The surface this nanobody covers on its target, an archaeal DUF3860 domain-containing protein, is built from strands, neighbouring loops and parts of helices. The strands offer several nonpolar side chains, while the loops and helices supply mostly polar and acidic ones. Nothing here rests on binding measurements: every structure and outcome is a computed prediction.

Target sequence: MRGTNSRWEYRRIVALIRGRVDKSSCNTRDIITYMRKEFGHETKPYELEKALVRCERIHRVGSVDLDGEEVTVWISEWDPEFKDNVLLG

Starting nanobody: EVQLVESGGGLVKPGGSLRLSCAASGFTVSTLSMAWFRQAPGKEREFVSAIFRDGSRMYADSVKGRFTISRDNAKNSLYLQMNSLRAEDTAVYYCAATEIDRIWIRSPSRFDYWGQGTLVTVSS

Residues are numbered sequentially along each chain, without an antibody numbering scheme. Each mutant is compared with the parent sequence, meaning the best design up to that point.

## Mutant 1: R106D

The binder's R106, in CDR3, only grazes target N85. What do you predict R106D does to target engagement?

Prediction: Probably much weaker engagement, so R106 stays. The mutant cannot be placed reliably on the target. A likely reason is that aspartate brings negative charge toward an already acidic region.

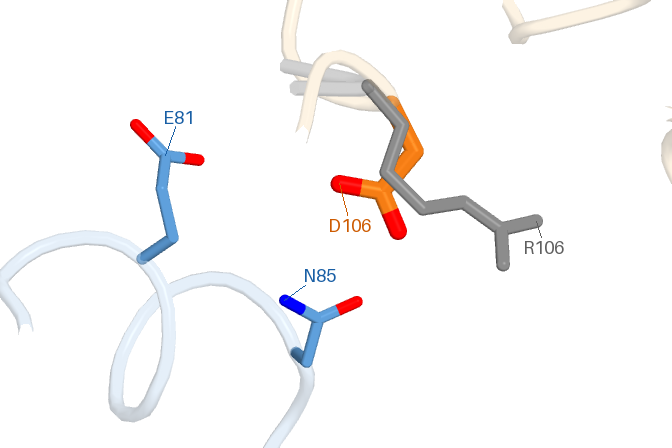
R106D overlaid on the parent's pose near target E81 and N85, with the old side chain gray, the new one orange and target residues blue. These views use one predicted model apiece and draw its polar contacts as dashes; the description keeps to bonds found in a majority of the models.

## Mutant 2: S56F

In CDR2, S56 rests against the target's strand residues V64 and L66. Could you say whether S56F is favourable for binding?

Prediction: No, strongly unfavourable, and serine is kept. No dependable binding arrangement emerges. Although the neighbours are nonpolar, there is probably too little room for a phenyl ring.

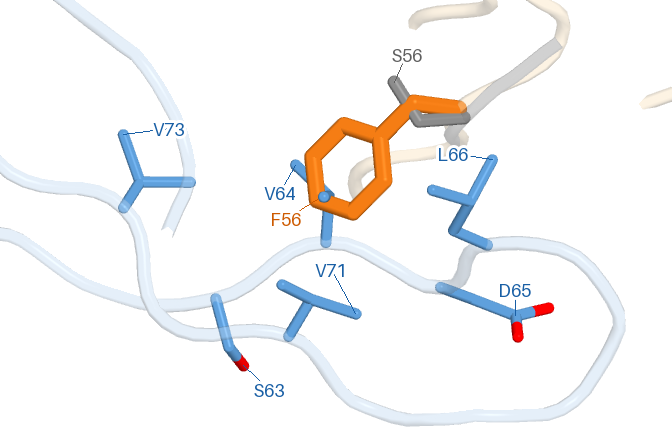
S56F overlaid on the parent's pose, with target V64, D65, L66 and V73.

## Mutant 3: I103A

I103 in CDR3 makes a backbone hydrogen bond to target S25 and lies against S25, C26, N27 and V73. Is I103A expected to increase affinity?

Prediction: Yes, an increase is expected, and I103A enters the parent sequence. Alanine keeps the hydrogen bond and the C26 contact, and adds a backbone-to-backbone bond with S25. Binder D54 and W104 gain hydrogen bonds to target N27 and S25, respectively. The smaller side chain may let the loop settle closer.

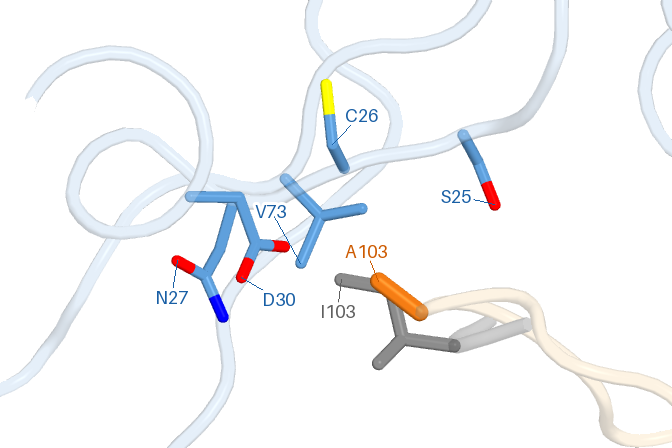
I103A among target S25, C26, N27 and V73.

## Mutant 4: M58F

M58 in CDR2 lightly brushes target S63 and V64. What consequence would M58F have for engagement?

Prediction: Probably far weaker engagement, so methionine remains. The mutant has no convincing modelled placement. Such light contacts explain little, though a rigid ring may not fit where a flexible chain does.

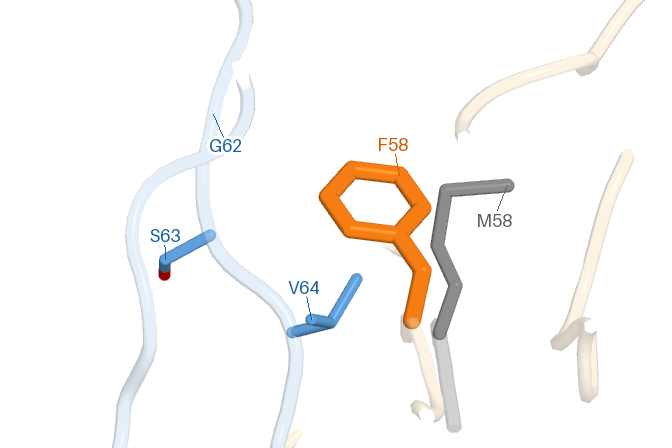
M58F beside target G62, S63 and V64.

## Mutant 5: F52R

F52, also in CDR2, makes only glancing contact with target V64. Would you call F52R a favourable swap?

Prediction: Yes, strongly favourable, and it is carried forward. Arginine forms a salt bridge with target D30, probably the main benefit, since phenylalanine cannot pair with that charge. Binder A103 also gains contact with target N27, while binder R110 shifts its packing from target E81 to P80.

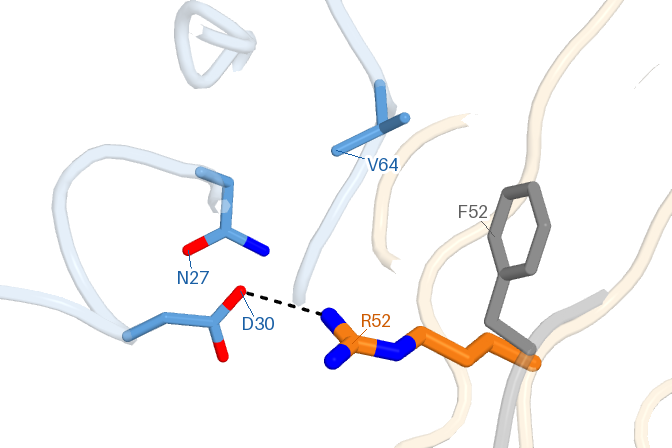
F52R with target N27, D30 and V64.

## Mutant 6: W104Y

W104 in CDR3 sits against target V61, G62, V73 and N85, with a backbone hydrogen bond to S25. Should we expect W104Y to raise affinity?

Prediction: No; little change is expected, and tryptophan stays. Tyrosine keeps most of those contacts, losing G62 but reaching I75, E81 and V86. Binder S107 gains a hydrogen bond to target N85, and binder R110 leaves target P80. Either aromatic ring seems able to cover this patch.

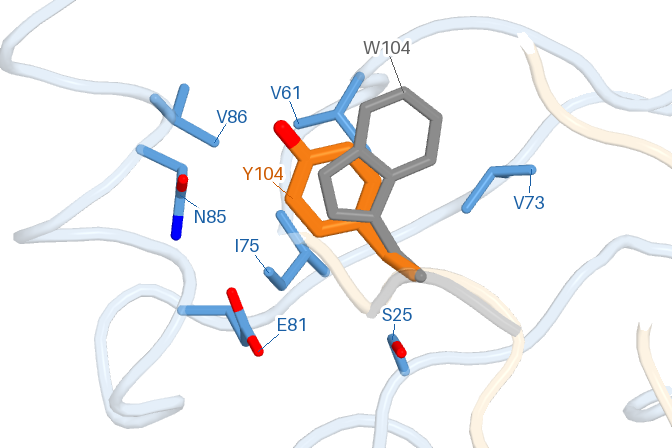
W104Y amid target V61, V73, I75, E81, N85 and V86.

## Mutant 7: R52S

The parent's R52, in CDR2, pairs with target D30. Can you predict how R52S affects engagement?

Prediction: Probably much weaker engagement, so arginine is retained. Serine makes no lasting target contact, and binder A103 loses touch with target N27. A short, neutral side chain apparently cannot replace the salt bridge.

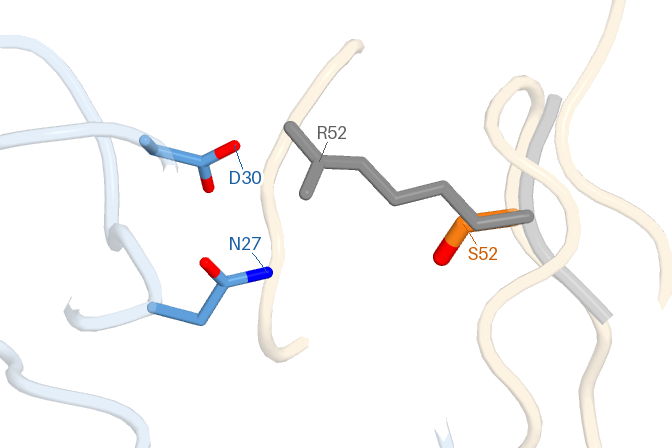
R52S near target N27 and D30.

## Mutant 8: S107N

S107 in CDR3 hydrogen-bonds to target E81. Is S107N a favourable change for binding?

Prediction: Neutral, neither favourable nor harmful, and the parent sequence stands. Asparagine bonds to target D84 instead. Binder A103 picks up target V73, while binder R110 loses target P80. Exchanging one acidic partner for another looks like an even trade.

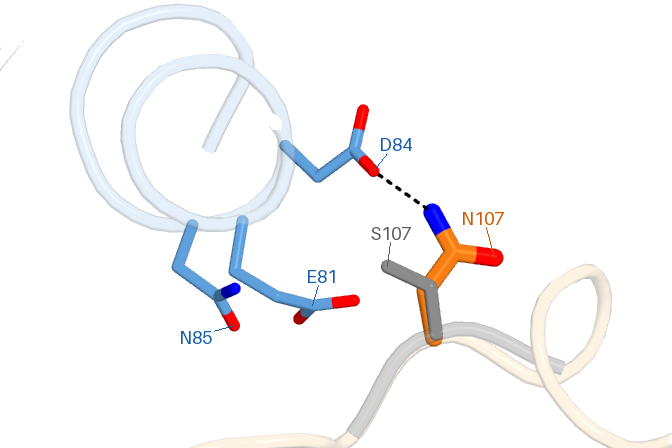
S107N with target E81, D84 and N85.

## Mutant 9: D54A

D54 in CDR2 lies close to target D30, another negative charge. Is D54A expected to increase affinity?

Prediction: No; a decrease is expected, so aspartate stays. Alanine removes the like-charge pairing and makes no consistent target contact. The contacts do not explain the loss. Perhaps aspartate helps shape CDR2 or orient the binder's R52.

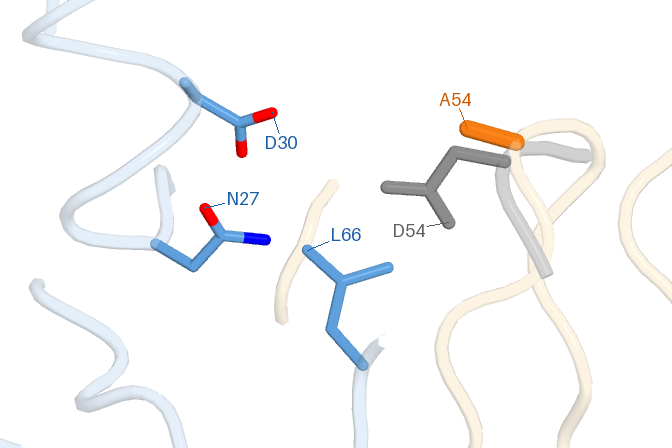
D54A near target N27, D30 and L66.

## Mutant 10: G55K

G55 in CDR2 just skims target D65 and L66. What would you predict for engagement after G55K?

Prediction: Probably no real change, and glycine is kept. Lysine skims the same residues and forms no salt bridge with D65, which suggests that its charge points into solvent.

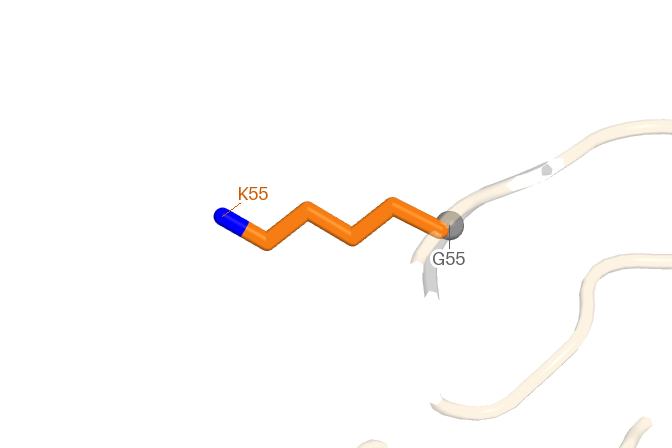
G55K, with no target residue close enough to be drawn.

## Mutant 11: R110K

R110 in CDR3 leans on target P80 and forms a salt bridge with E81. Could you say whether R110K favours binding?

Prediction: Neutral, so arginine remains. Lysine retains only a faint contact with E81. Since losing the bridge costs so little, it may be an exposed one, weakened by competition with water.

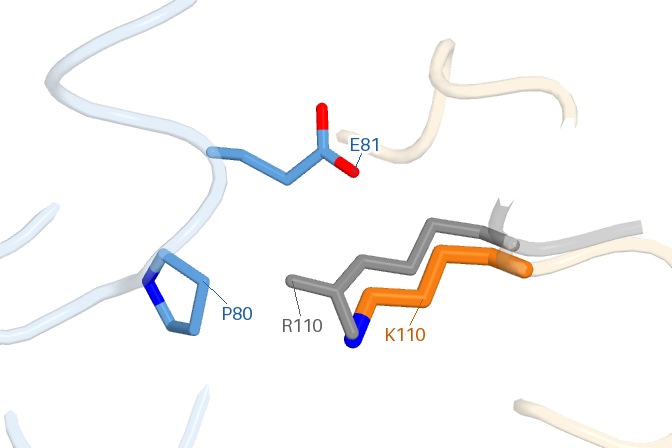
R110K beside target P80 and E81.

## Mutant 12: R102S

In the current parent, CDR3's R102 contacts target S24 and makes a salt bridge with D79. Would you expect higher affinity from R102S?

Prediction: Yes, an increase is expected, and R102S joins the parent sequence. Serine only brushes S24 and S25. Binder A103 gains contact with target V73, while binder R57 loses its packing against target D65. The contacts give no clear explanation, though shedding a bulky side chain may help CDR3 seat itself.

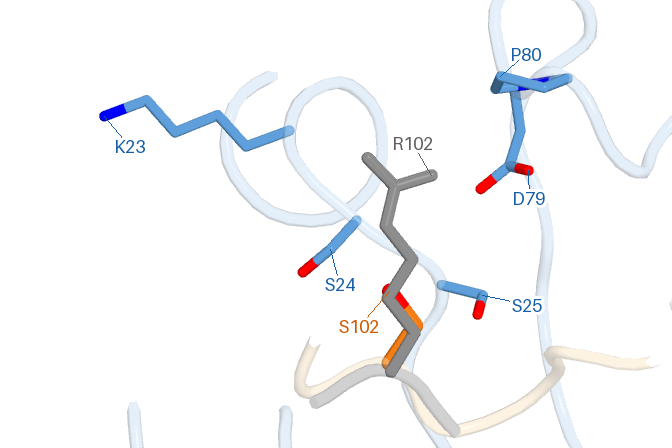
R102S with target S24, S25, D79 and P80.

## Mutant 13: R52A

In this new parent, CDR2's R52 still bridges to target D30. What consequence do you predict for engagement with R52A?

Prediction: Probably weaker engagement, so R52 stays. Alanine has no stable target contact, and binder A103 loses target V73. Binder D54 regains its hydrogen bond to target N27, and binder R57 its packing against target D65, but these apparently cannot make up for the salt bridge.

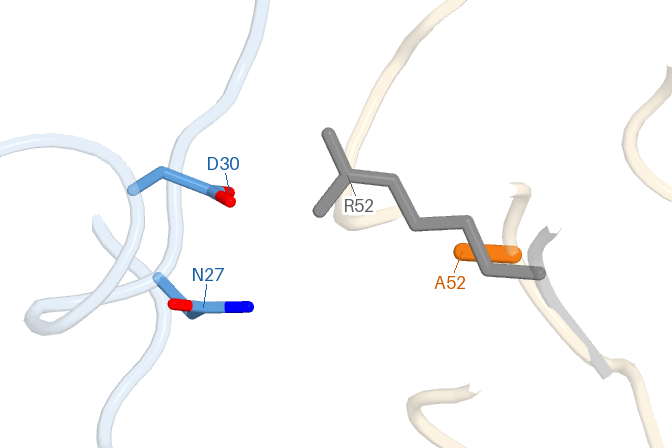
R52A near target N27 and D30.

## Mutant 14: S107N

CDR3's S107 now hydrogen-bonds to target E81 and D84, and also has a backbone bond to E81. Is S107N favourable in this setting?

Prediction: Neither favourable nor harmful, and serine is kept. Asparagine preserves only the backbone bond, suggesting that the side-chain bonds add little.

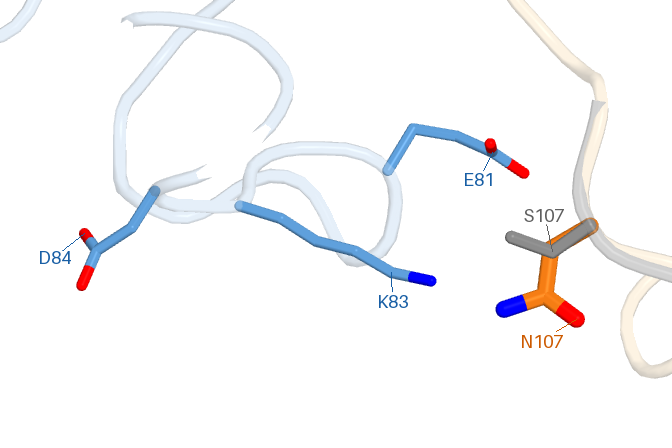
S107N with target E81, K83 and D84.

## Mutant 15: W104R

CDR3's W104 covers target V61, G62, V73 and N85, with a hydrogen bond to N85 and a backbone bond to S25. Is W104R expected to increase affinity?

Prediction: No; a large decrease is expected, and tryptophan remains. No trustworthy bound arrangement is found. Despite the acidic residues nearby, arginine probably puts charge against nonpolar surface that tryptophan or tyrosine covers comfortably.

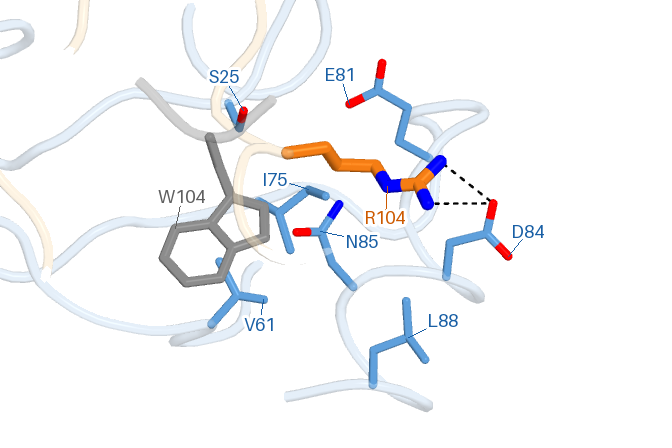
W104R among target V61, I75, E81, D84 and N85.

## Mutant 16: A103M

A103 in CDR3 nestles against target C26, N27 and V73, its backbone bonded to S25. How do you predict A103M changes engagement?

Prediction: Probably far weaker engagement, so alanine stays. Methionine keeps these interactions and adds packing against target S25 and V64, so lost contacts are not the explanation. Isoleucine also fared worse than alanine, which suggests that bulk here strains the fit of the loop.

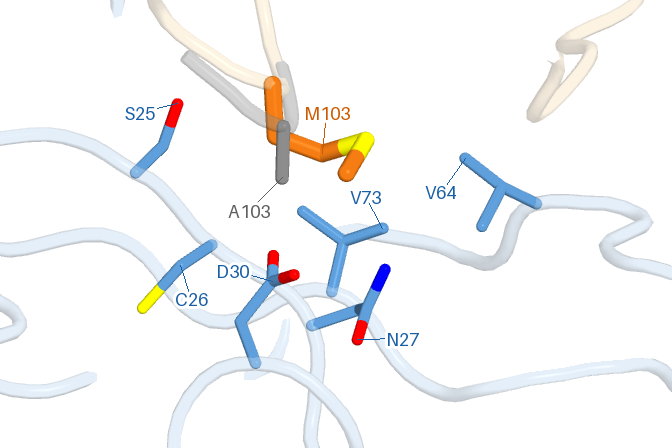
A103M amid target S25, C26, N27, V64 and V73.

## Mutant 17: S107H

CDR3's S107 bonds to target E81 and D84, including a backbone bond to E81. Would you judge S107H favourable for binding?

Prediction: Neutral, leaving the parent sequence unchanged. Histidine keeps the backbone bond and rests against D84. As with asparagine, the identity of the side chain seems to matter little.

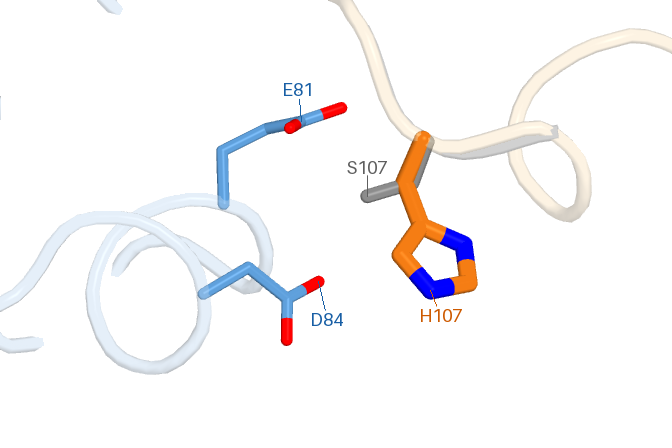
S107H beside target E81 and D84.

## What does this target want from a binder?

The best design of the series carries F52R/R102S/I103A. It is predicted to bind far better than the starting nanobody, and its interface is modelled with confidence.

Final sequence: EVQLVESGGGLVKPGGSLRLSCAASGFTVSTLSMAWFRQAPGKEREFVSAIRRDGSRMYADSVKGRFTISRDNAKNSLYLQMNSLRAEDTAVYYCAATEIDSAWIRSPSRFDYWGQGTLVTVSS

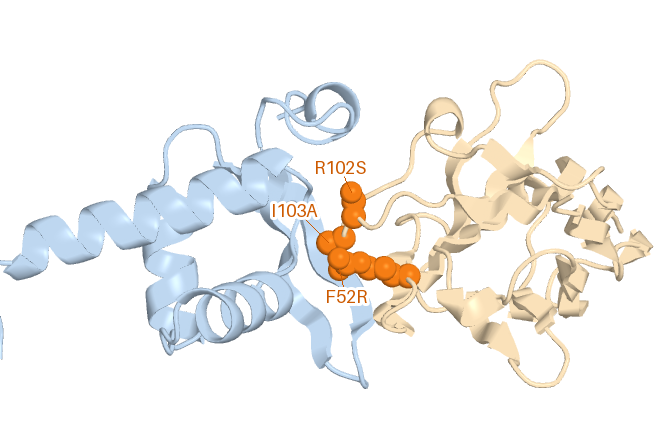
The whole final complex, with the target pale blue, the binder pale orange and the side chains of F52R/R102S/I103A as orange spheres.

In the binder's CDR2, the predictions favour arginine at 52, long and positive enough to pair with target D30, over phenylalanine, serine or alanine. They also favour a small S56 and a flexible M58 against the target strand around V64, and strongly disfavour phenylalanine at either position. Between them, binder R57 bonds backbone to backbone with target D65. Binder D54 is preferred to alanine despite the nearby like charge. Outside the loops, framework K64 forms a salt bridge with target E70, though no mutant tests its value.

In CDR3, the predictions favour small residues followed by an aromatic one: serine at 102, alanine at 103 with its backbone bonded to target S25, and tryptophan or tyrosine at 104 over target V61 and V73. They argue against bulk at 103, arginine at 104 and aspartate in place of R106. Binder positions 55, 107 and 110 tolerate the swaps tried without predicted gain. Overall, the predictions favour a close backbone fit, aromatic cover for the nonpolar patch and a well-placed positive charge over simply adding contacts.